Scientist: Methionine stands out at this site on the copper resistance protein from Helicobacter marmotae, recurring among prolines and glycines in a loop that faces the binder, a nanobody.

The target sequence is: MCMAFSLSYGFEKVITNKDDFEITLSSPKNFTSGHNSFEVSIKKDHALIKAEGLKVSFIMPEMPGMPKMTENAQLEAKDTKFLGQVSLPHGGTWQIRISFMYQGGEQRARSSIDF

The starting nanobody is: QVQLVESGGGLVQPGGSLRLSCAASGSISGFIARGWYRQAPGKQRELVAHIFVTGSTRYADSVKGRFTISRDNAKNTVYLQMNSLKPEDTAVYYCNEFRFLHRGGGGSRRPSTGSWGQGTQVTVSS

Predicted starting complex, target first:
């Protein structure tokens, strides 16, 4: 007797910047405080591209009694995708800042994640 | 609701040590960090140290290397070990916490502090 198993899906966010780059952040698990692993892929004109100098930062804005916090992801290129890891000290709504180089031009995107 | 009580302050000579305690009672929901703050006469309250739910710590530059924040989860207590004390460390020390308060759906979730208590006085003097 065959048993079918559902895979648990976590998180996927698609961001389109002003130059129509489509950045997808995804993970099989929802984000939590502590360590998080995720994947980044970038499309231009419906085709996956390989970006250079990809940076992904998670920012918690300054609040009374708590300084602004910036957590930079560690990224490893794998073919046309990137594997990212970041440790976040707590949950809440984190701002996401993304930058990369493509064909000599700098590209930026902004988003957020709540967990 | 949570109540926080600071203790362990006192008078100490320069170079001495003190250990402050911050005991919590009541329910803690949405907890993200507990911290120590201080306020000297005529000055603004400033952050001294945080310990986050993950165990990560952050310190003000003025105390880094001299102060250590820690916690005992079984006693629901956070400590501030203060070594190599200087007259500039003289202040009332407060404990507070960041946690998420109830918010409506869809908005940004941002932490906020609880109410400030009376604090505990630390005096570093010859």
């Amino acid at each position: 007797m065959c048993m079918a198993f559902s895979l648990s899906y976590g998180f996927e966010k698609v961001i389109t910047n002003k130059d129509d780059f489509e950045i997808t952040l995804s993970s099989p698990k929802n984000f939590t405080s502590g360590h998080n692993s995720f994947e980044v892929s970038i499309k231009k004109d419906h085709a996956l591209i390989k970006a250079e100098g990809l940076k992904v930062s998670f920012i918690m804005p300054e609040m009374p009694g708590m300084p602004k916090m910036t957590e930079n992801a560690q990224l490893e290129a794998k073919d046309t995708k990137f594997l990212g890891q970041v440790s976040l000290p707590h949950g809440g709504t984190w701002q996401i800042r993304i930058s990369f180089m493509y064909q000599g031009g700098e590209q930026r995107a902004r988003s957020s994640i709540d967990f | 609701q949570v109540q926080l009580v600071e203790s362990g302050g006192g008078l100490v000579q320069p170079g001495g040590s003190l250990r402050l305690s911050c005991a919590a009672s009541g329910s803690i929901s949405g907890f993200i960090a507990r911290g120590w703050y201080r306020q000297a006469p005529g000055k603004q309250r400033e952050l001294v140290a945080h310990i986050f739910v993950t165990g990560s710590t952050r310190y003000a530059d003025s105390v880094k290397g001299r102060f250590t924040i820690s916690r005992d989860n079984a006693k629901n207590t956070v400590y501030l070990q203060m070594n190599s004390l200087k007259p500039e460390d003289t202040a009332v020390y407060y404990c507070n916490e960041f946690r998420f308060l109830h918010r409506g759906g869809g908005g940004s979730r941002r932490p906020s502090t609880g109410s400030w208590g009376q604090g505990t006085q630390v005096t570093v003097s010859s």

How do they meet?

Colleague: Every structure and outcome here is computed, and none has experimental support. Numbering is sequential along each chain, with no antibody scheme. The binder's Y37, L47, H50 and F98 gather around the target loop at G65, M66 and P67. A second target loop, P89 to G92, meets all three CDRs, and CDR3 continues onto the strands bearing target T93 and D114. Each mutant is compared with the reference, the best design so far.

Scientist: What does the binder mutation S56Y, in CDR2, do?

Colleague: It scores level with the reference and is not kept. Serine has no stable partner, whereas tyrosine rests against target P89. Binder R58 and P111 pick up target M69 and M63, respectively, while binder F52 loses target M66, so gains and losses may cancel.

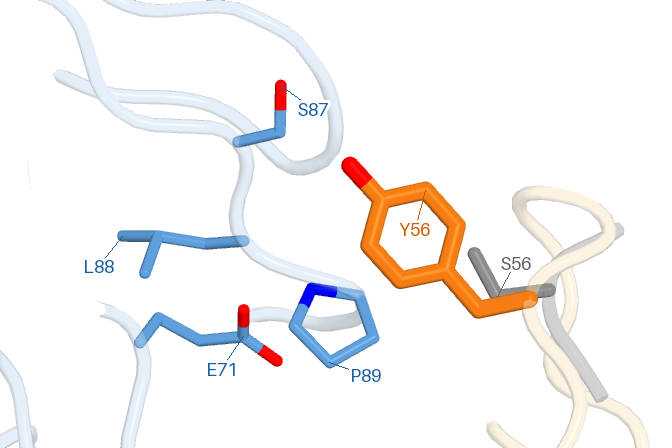
S56Y is shown near target E71, L88 and P89, with the old side chain gray, the new one orange and target residues blue. Only one of the repeated predictions is pictured each time, with dashes for its possible hydrogen bonds; a bond that most other predictions lack is treated as absent in the text.

Scientist: What about A33K in CDR1 with F100N in CDR3?

Colleague: The pair is predicted to impair binding. Binder A33 only grazes target M66, and binder F100 covers target G91 and G92, but the mutant cannot be placed reliably. A charge beside methionine or the loss of a nonpolar cover could be responsible, and the two cannot be separated here.

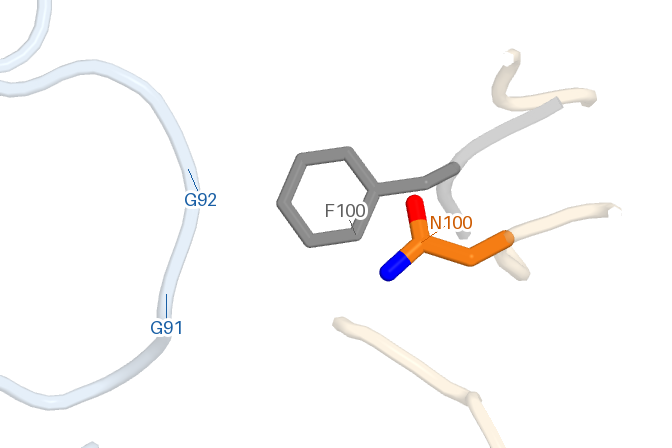
F100N is laid onto the earlier design's pose beside target G91 and G92.

Scientist: And S108P, in CDR3?

Colleague: It is favored by the calculation and becomes the reference. Both residues lie against target T93, and binder F52 loses target M66, so the contacts don't explain the gain. Proline restricts the backbone and may hold CDR3 in a suitable shape.

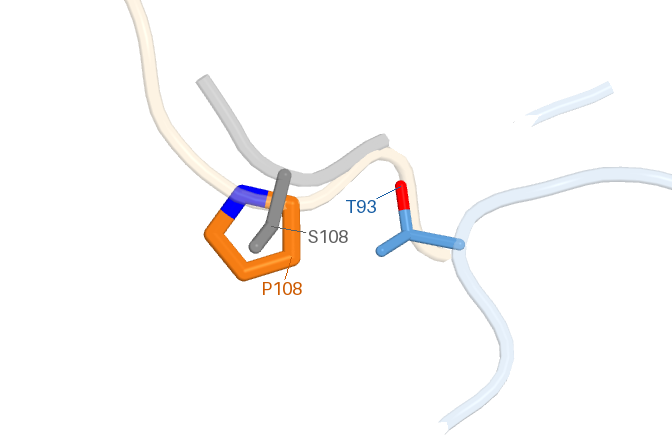
S108P is shown with target T93.

Scientist: How does F98Y, also in CDR3, fare?

Colleague: It scores below the reference. Phenylalanine sits against target G65 and M66, while the tyrosine mutant has no dependable binding arrangement. The only addition is a hydroxyl, which may find neither room nor a hydrogen-bond partner there.

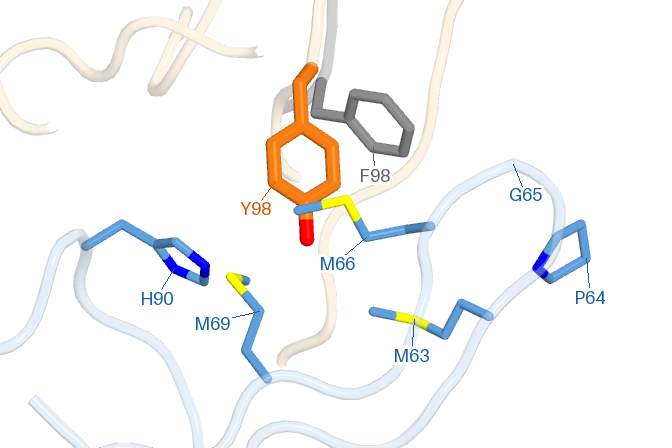
F98Y is shown among target M63, G65, M66, M69 and H90.

Scientist: What happens with F52P in CDR2?

Colleague: It is predicted to diminish binding greatly. The ring spans target M69, P89 and H90, and with proline the complex becomes uncertain. Proline removes that broad nonpolar surface and may also distort the CDR2 backbone.

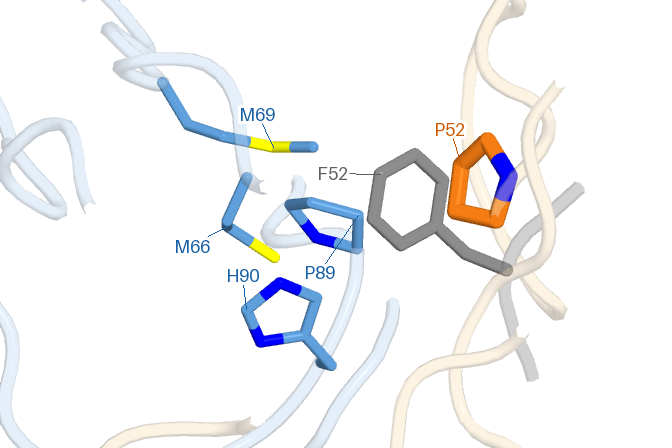
F52P is shown with target M66, M69, P89 and H90.

Scientist: And R109E, in CDR3?

Colleague: That mutant is far inferior by the score. Arginine lies against target G92, hydrogen-bonds through its backbone to target T93, forms a salt bridge with target D114 and bonds to the backbone of target F115. Glutamate yields no trustworthy placement, plausibly because its negative charge repels that aspartate.

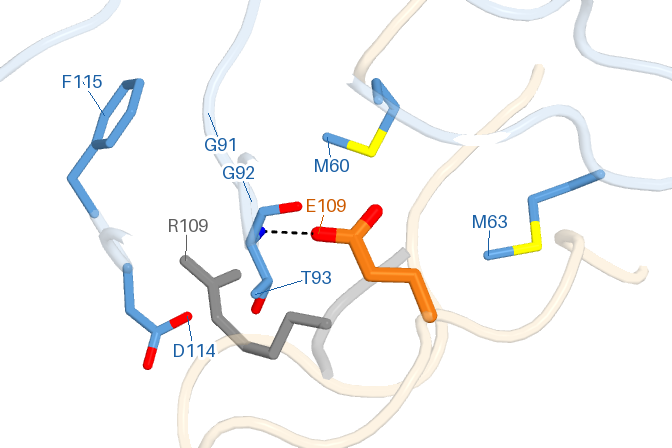
R109E is shown with target G92, T93, D114 and F115.

Scientist: Suppose T54Y in CDR2 comes with R109N?

Colleague: Together they are strongly disfavored by the calculation, and no clear pose emerges. Binder T54 fits against target S33 and P89 and hydrogen-bonds to that proline's backbone. Tyrosine may be too large there, and asparagine cannot form arginine's salt bridge, but neither mutation can be blamed alone.

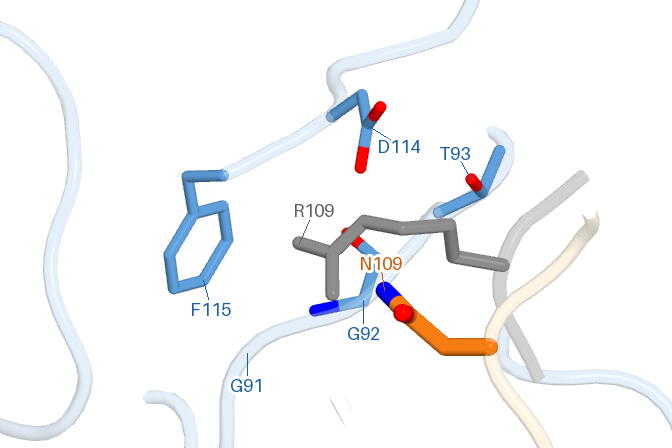
R109N is shown near target G91, G92, T93, D114 and F115.

Scientist: What about G30N in CDR1 with S56Y?

Colleague: This pair is predicted to improve binding, and both mutations enter the reference. Binder position 30 has no lasting contact before or after. Tyrosine leans on target P89, which serine only brushes, and binder R58 trades its salt bridge with target E71 for a hydrogen bond to the backbone of target P67. S56Y alone makes no real difference in the starting design, so the gain could come from G30N, the combination or the P108 background.

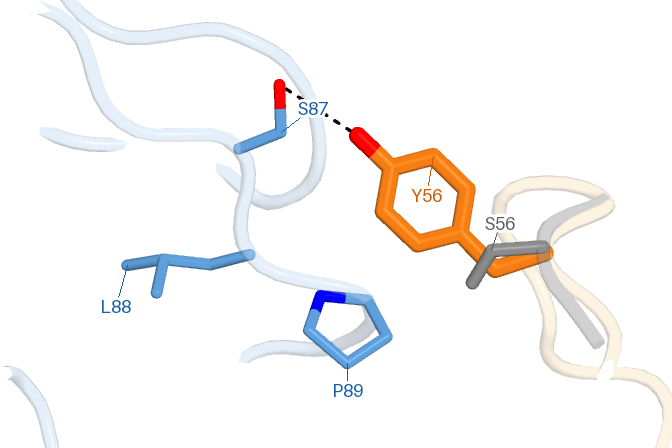
S56Y is shown beside target S87, L88 and P89.

Scientist: How does F100L do?

Colleague: It scores above the reference and replaces it. Leucine covers target G91 and G92 as phenylalanine does, although binder V53 loses target H90. The contacts offer no clear reason, but glycines leave their backbone exposed, and a smaller nonpolar group may fit it more comfortably.

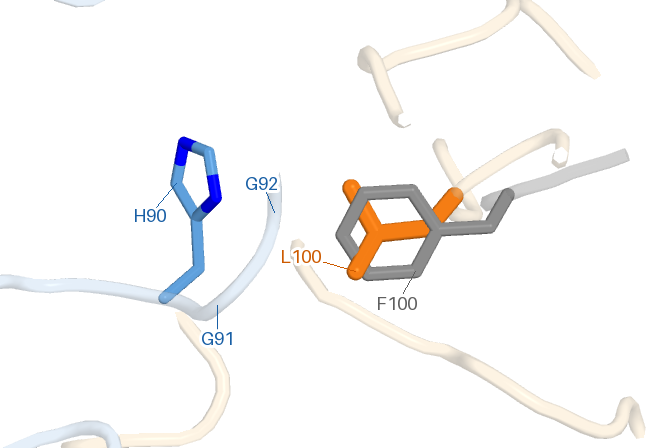
F100L is shown with target H90, G91 and G92.

Scientist: And R110V, further along CDR3?

Colleague: It is predicted to boost binding and is carried forward. Arginine touches target P61 and M63, while valine keeps only the methionine. A compact, uncharged side chain probably suits this nonpolar patch better, despite reaching less of it.

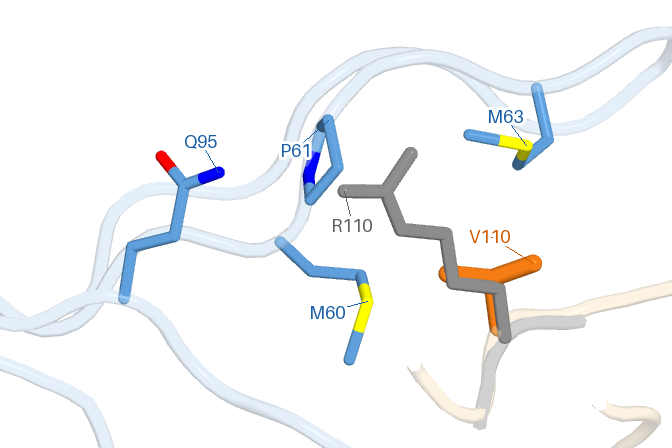
R110V is shown with target M60, P61, M63 and Q95.

Scientist: What does L100R do?

Colleague: It scores far below the reference. Leucine's contact with target G91 and G92 disappears, arginine finds no consistent partner, and binder P111 loses target M60. The glycines offer no opposite charge, which may be why nonpolar residues suit them better.

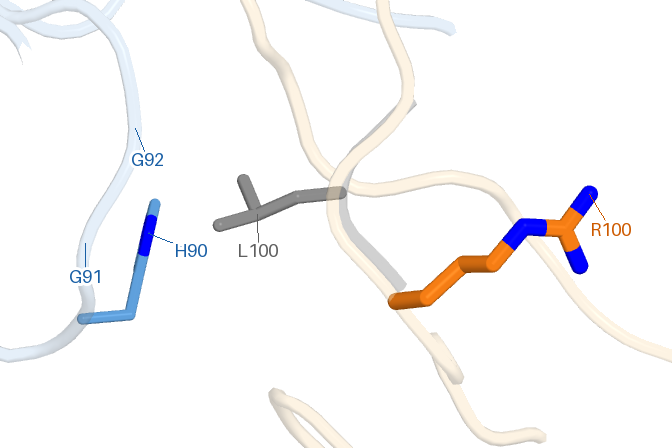
L100R is shown beside target H90, G91 and G92.

Scientist: What about R109N by itself?

Colleague: It is inferior by the score. Asparagine keeps the contact with target G92 and the backbone hydrogen bonds to target T93. However, the salt bridge to target D114 becomes a hydrogen bond, and the bond to target F115 goes. New bonds from binder R58 to the backbone of target P67 and K68 apparently don't compensate.

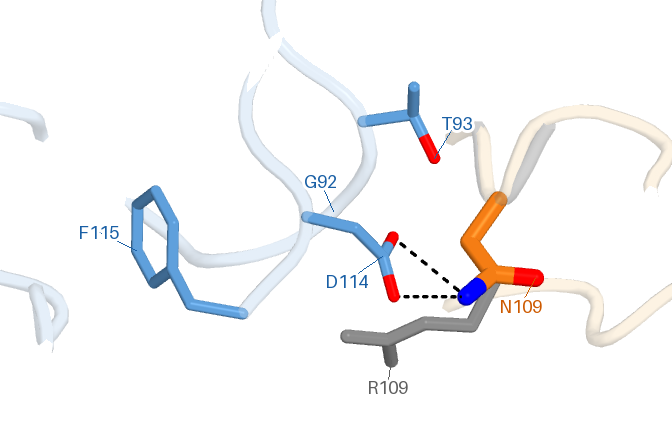
R109N is shown with target G92, T93, D114 and F115.

Scientist: And R109S?

Colleague: It is predicted to impair binding. Serine retains the interactions with target G92 and T93 but reaches neither D114 nor F115. Taken with the glutamate and asparagine mutants, this suggests that arginine's length and positive charge add something beyond the backbone pairing.

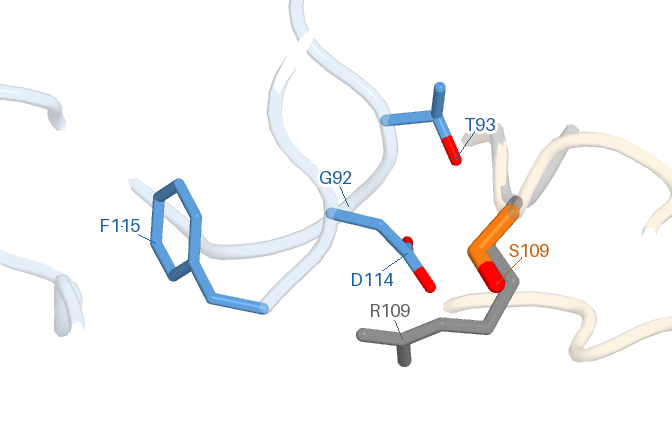
R109S is shown with target G92, T93, D114 and F115.

Scientist: How does F98M compare?

Colleague: The calculation rates it about equal, so the reference keeps F98. Methionine holds on to target M66 but not G65, and binder R58 gains a hydrogen bond to the backbone of target P67. Given the tyrosine result, nonpolar character may matter more here than an aromatic ring.

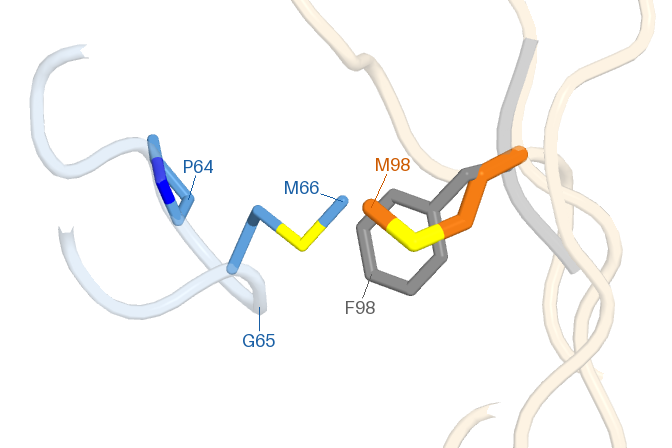
F98M is shown beside target P64, G65 and M66.

Scientist: What about L100F with P108A?

Colleague: That combination is predicted to diminish binding sharply. Binder position 100 still meets target G91 and G92, and position 108 still meets target T93, so the contacts leave the drop unexplained. It fits the earlier preferences for leucine and proline, though each mutation's share is unknown.

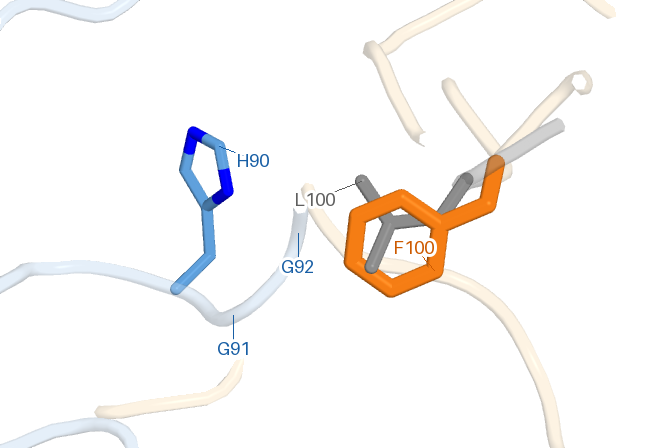
L100F is shown with target H90, G91 and G92.

Scientist: And V110G?

Colleague: It is disfavored by the calculation. Valine presses against target M63, whereas glycine merely skims target M60. Binder P111 picks up target M63, and binder R58 bonds to the backbone of target P67 and K68, but losing the side chain and loosening CDR3 probably cost more.

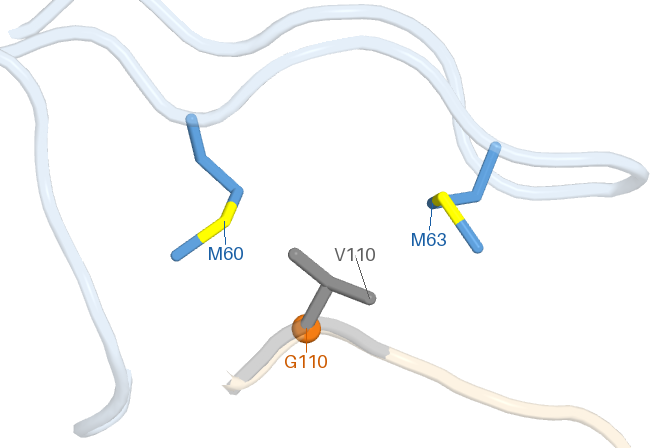
V110G is shown with target M60 and M63.

Scientist: Which design comes out best overall?

Colleague: The one carrying G30N, S56Y, F100L, S108P and R110V. It scores far above the start, and its interface is predicted with confidence.

Its sequence is: QVQLVESGGGLVQPGGSLRLSCAASGSISNFIARGWYRQAPGKQRELVAHIFVTGYTRYADSVKGRFTISRDNAKNTVYLQMNSLKPEDTAVYYCNEFRLLHRGGGGPRVPSTGSWGQGTQVTVSS

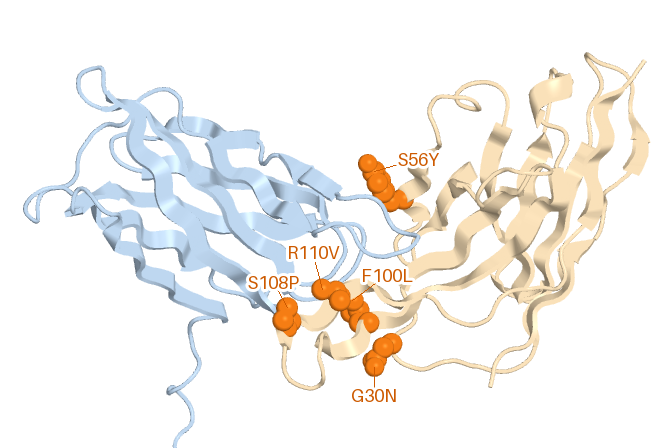
The whole final complex is shown with the target pale blue, the binder pale orange and the side chains that differ from the start as orange spheres.

Scientist: So what does this target want from a binder?

Colleague: The predictions favor nonpolar cover for its methionine- and glycine-bearing loops, with a charged anchor alongside. That anchor is binder R109, pairing with target T93 through its backbone and with target D114 through its side chain. On the binder, they also favor phenylalanine at 52, phenylalanine or methionine at 98, leucine at 100, proline at 108 and valine at 110. N30 and Y56 are supported only as a pair. Binder I32, Y37, L47, H50, T54, R58, R103 and P111 complete the modelled interface, but none is varied alone.

The calculation argues against an acidic or short side chain at 109, arginine at 100, proline at 52, tyrosine at 98 and glycine at 110. It also disfavors giving up L100 and P108 together, even when the same target residues stay in contact.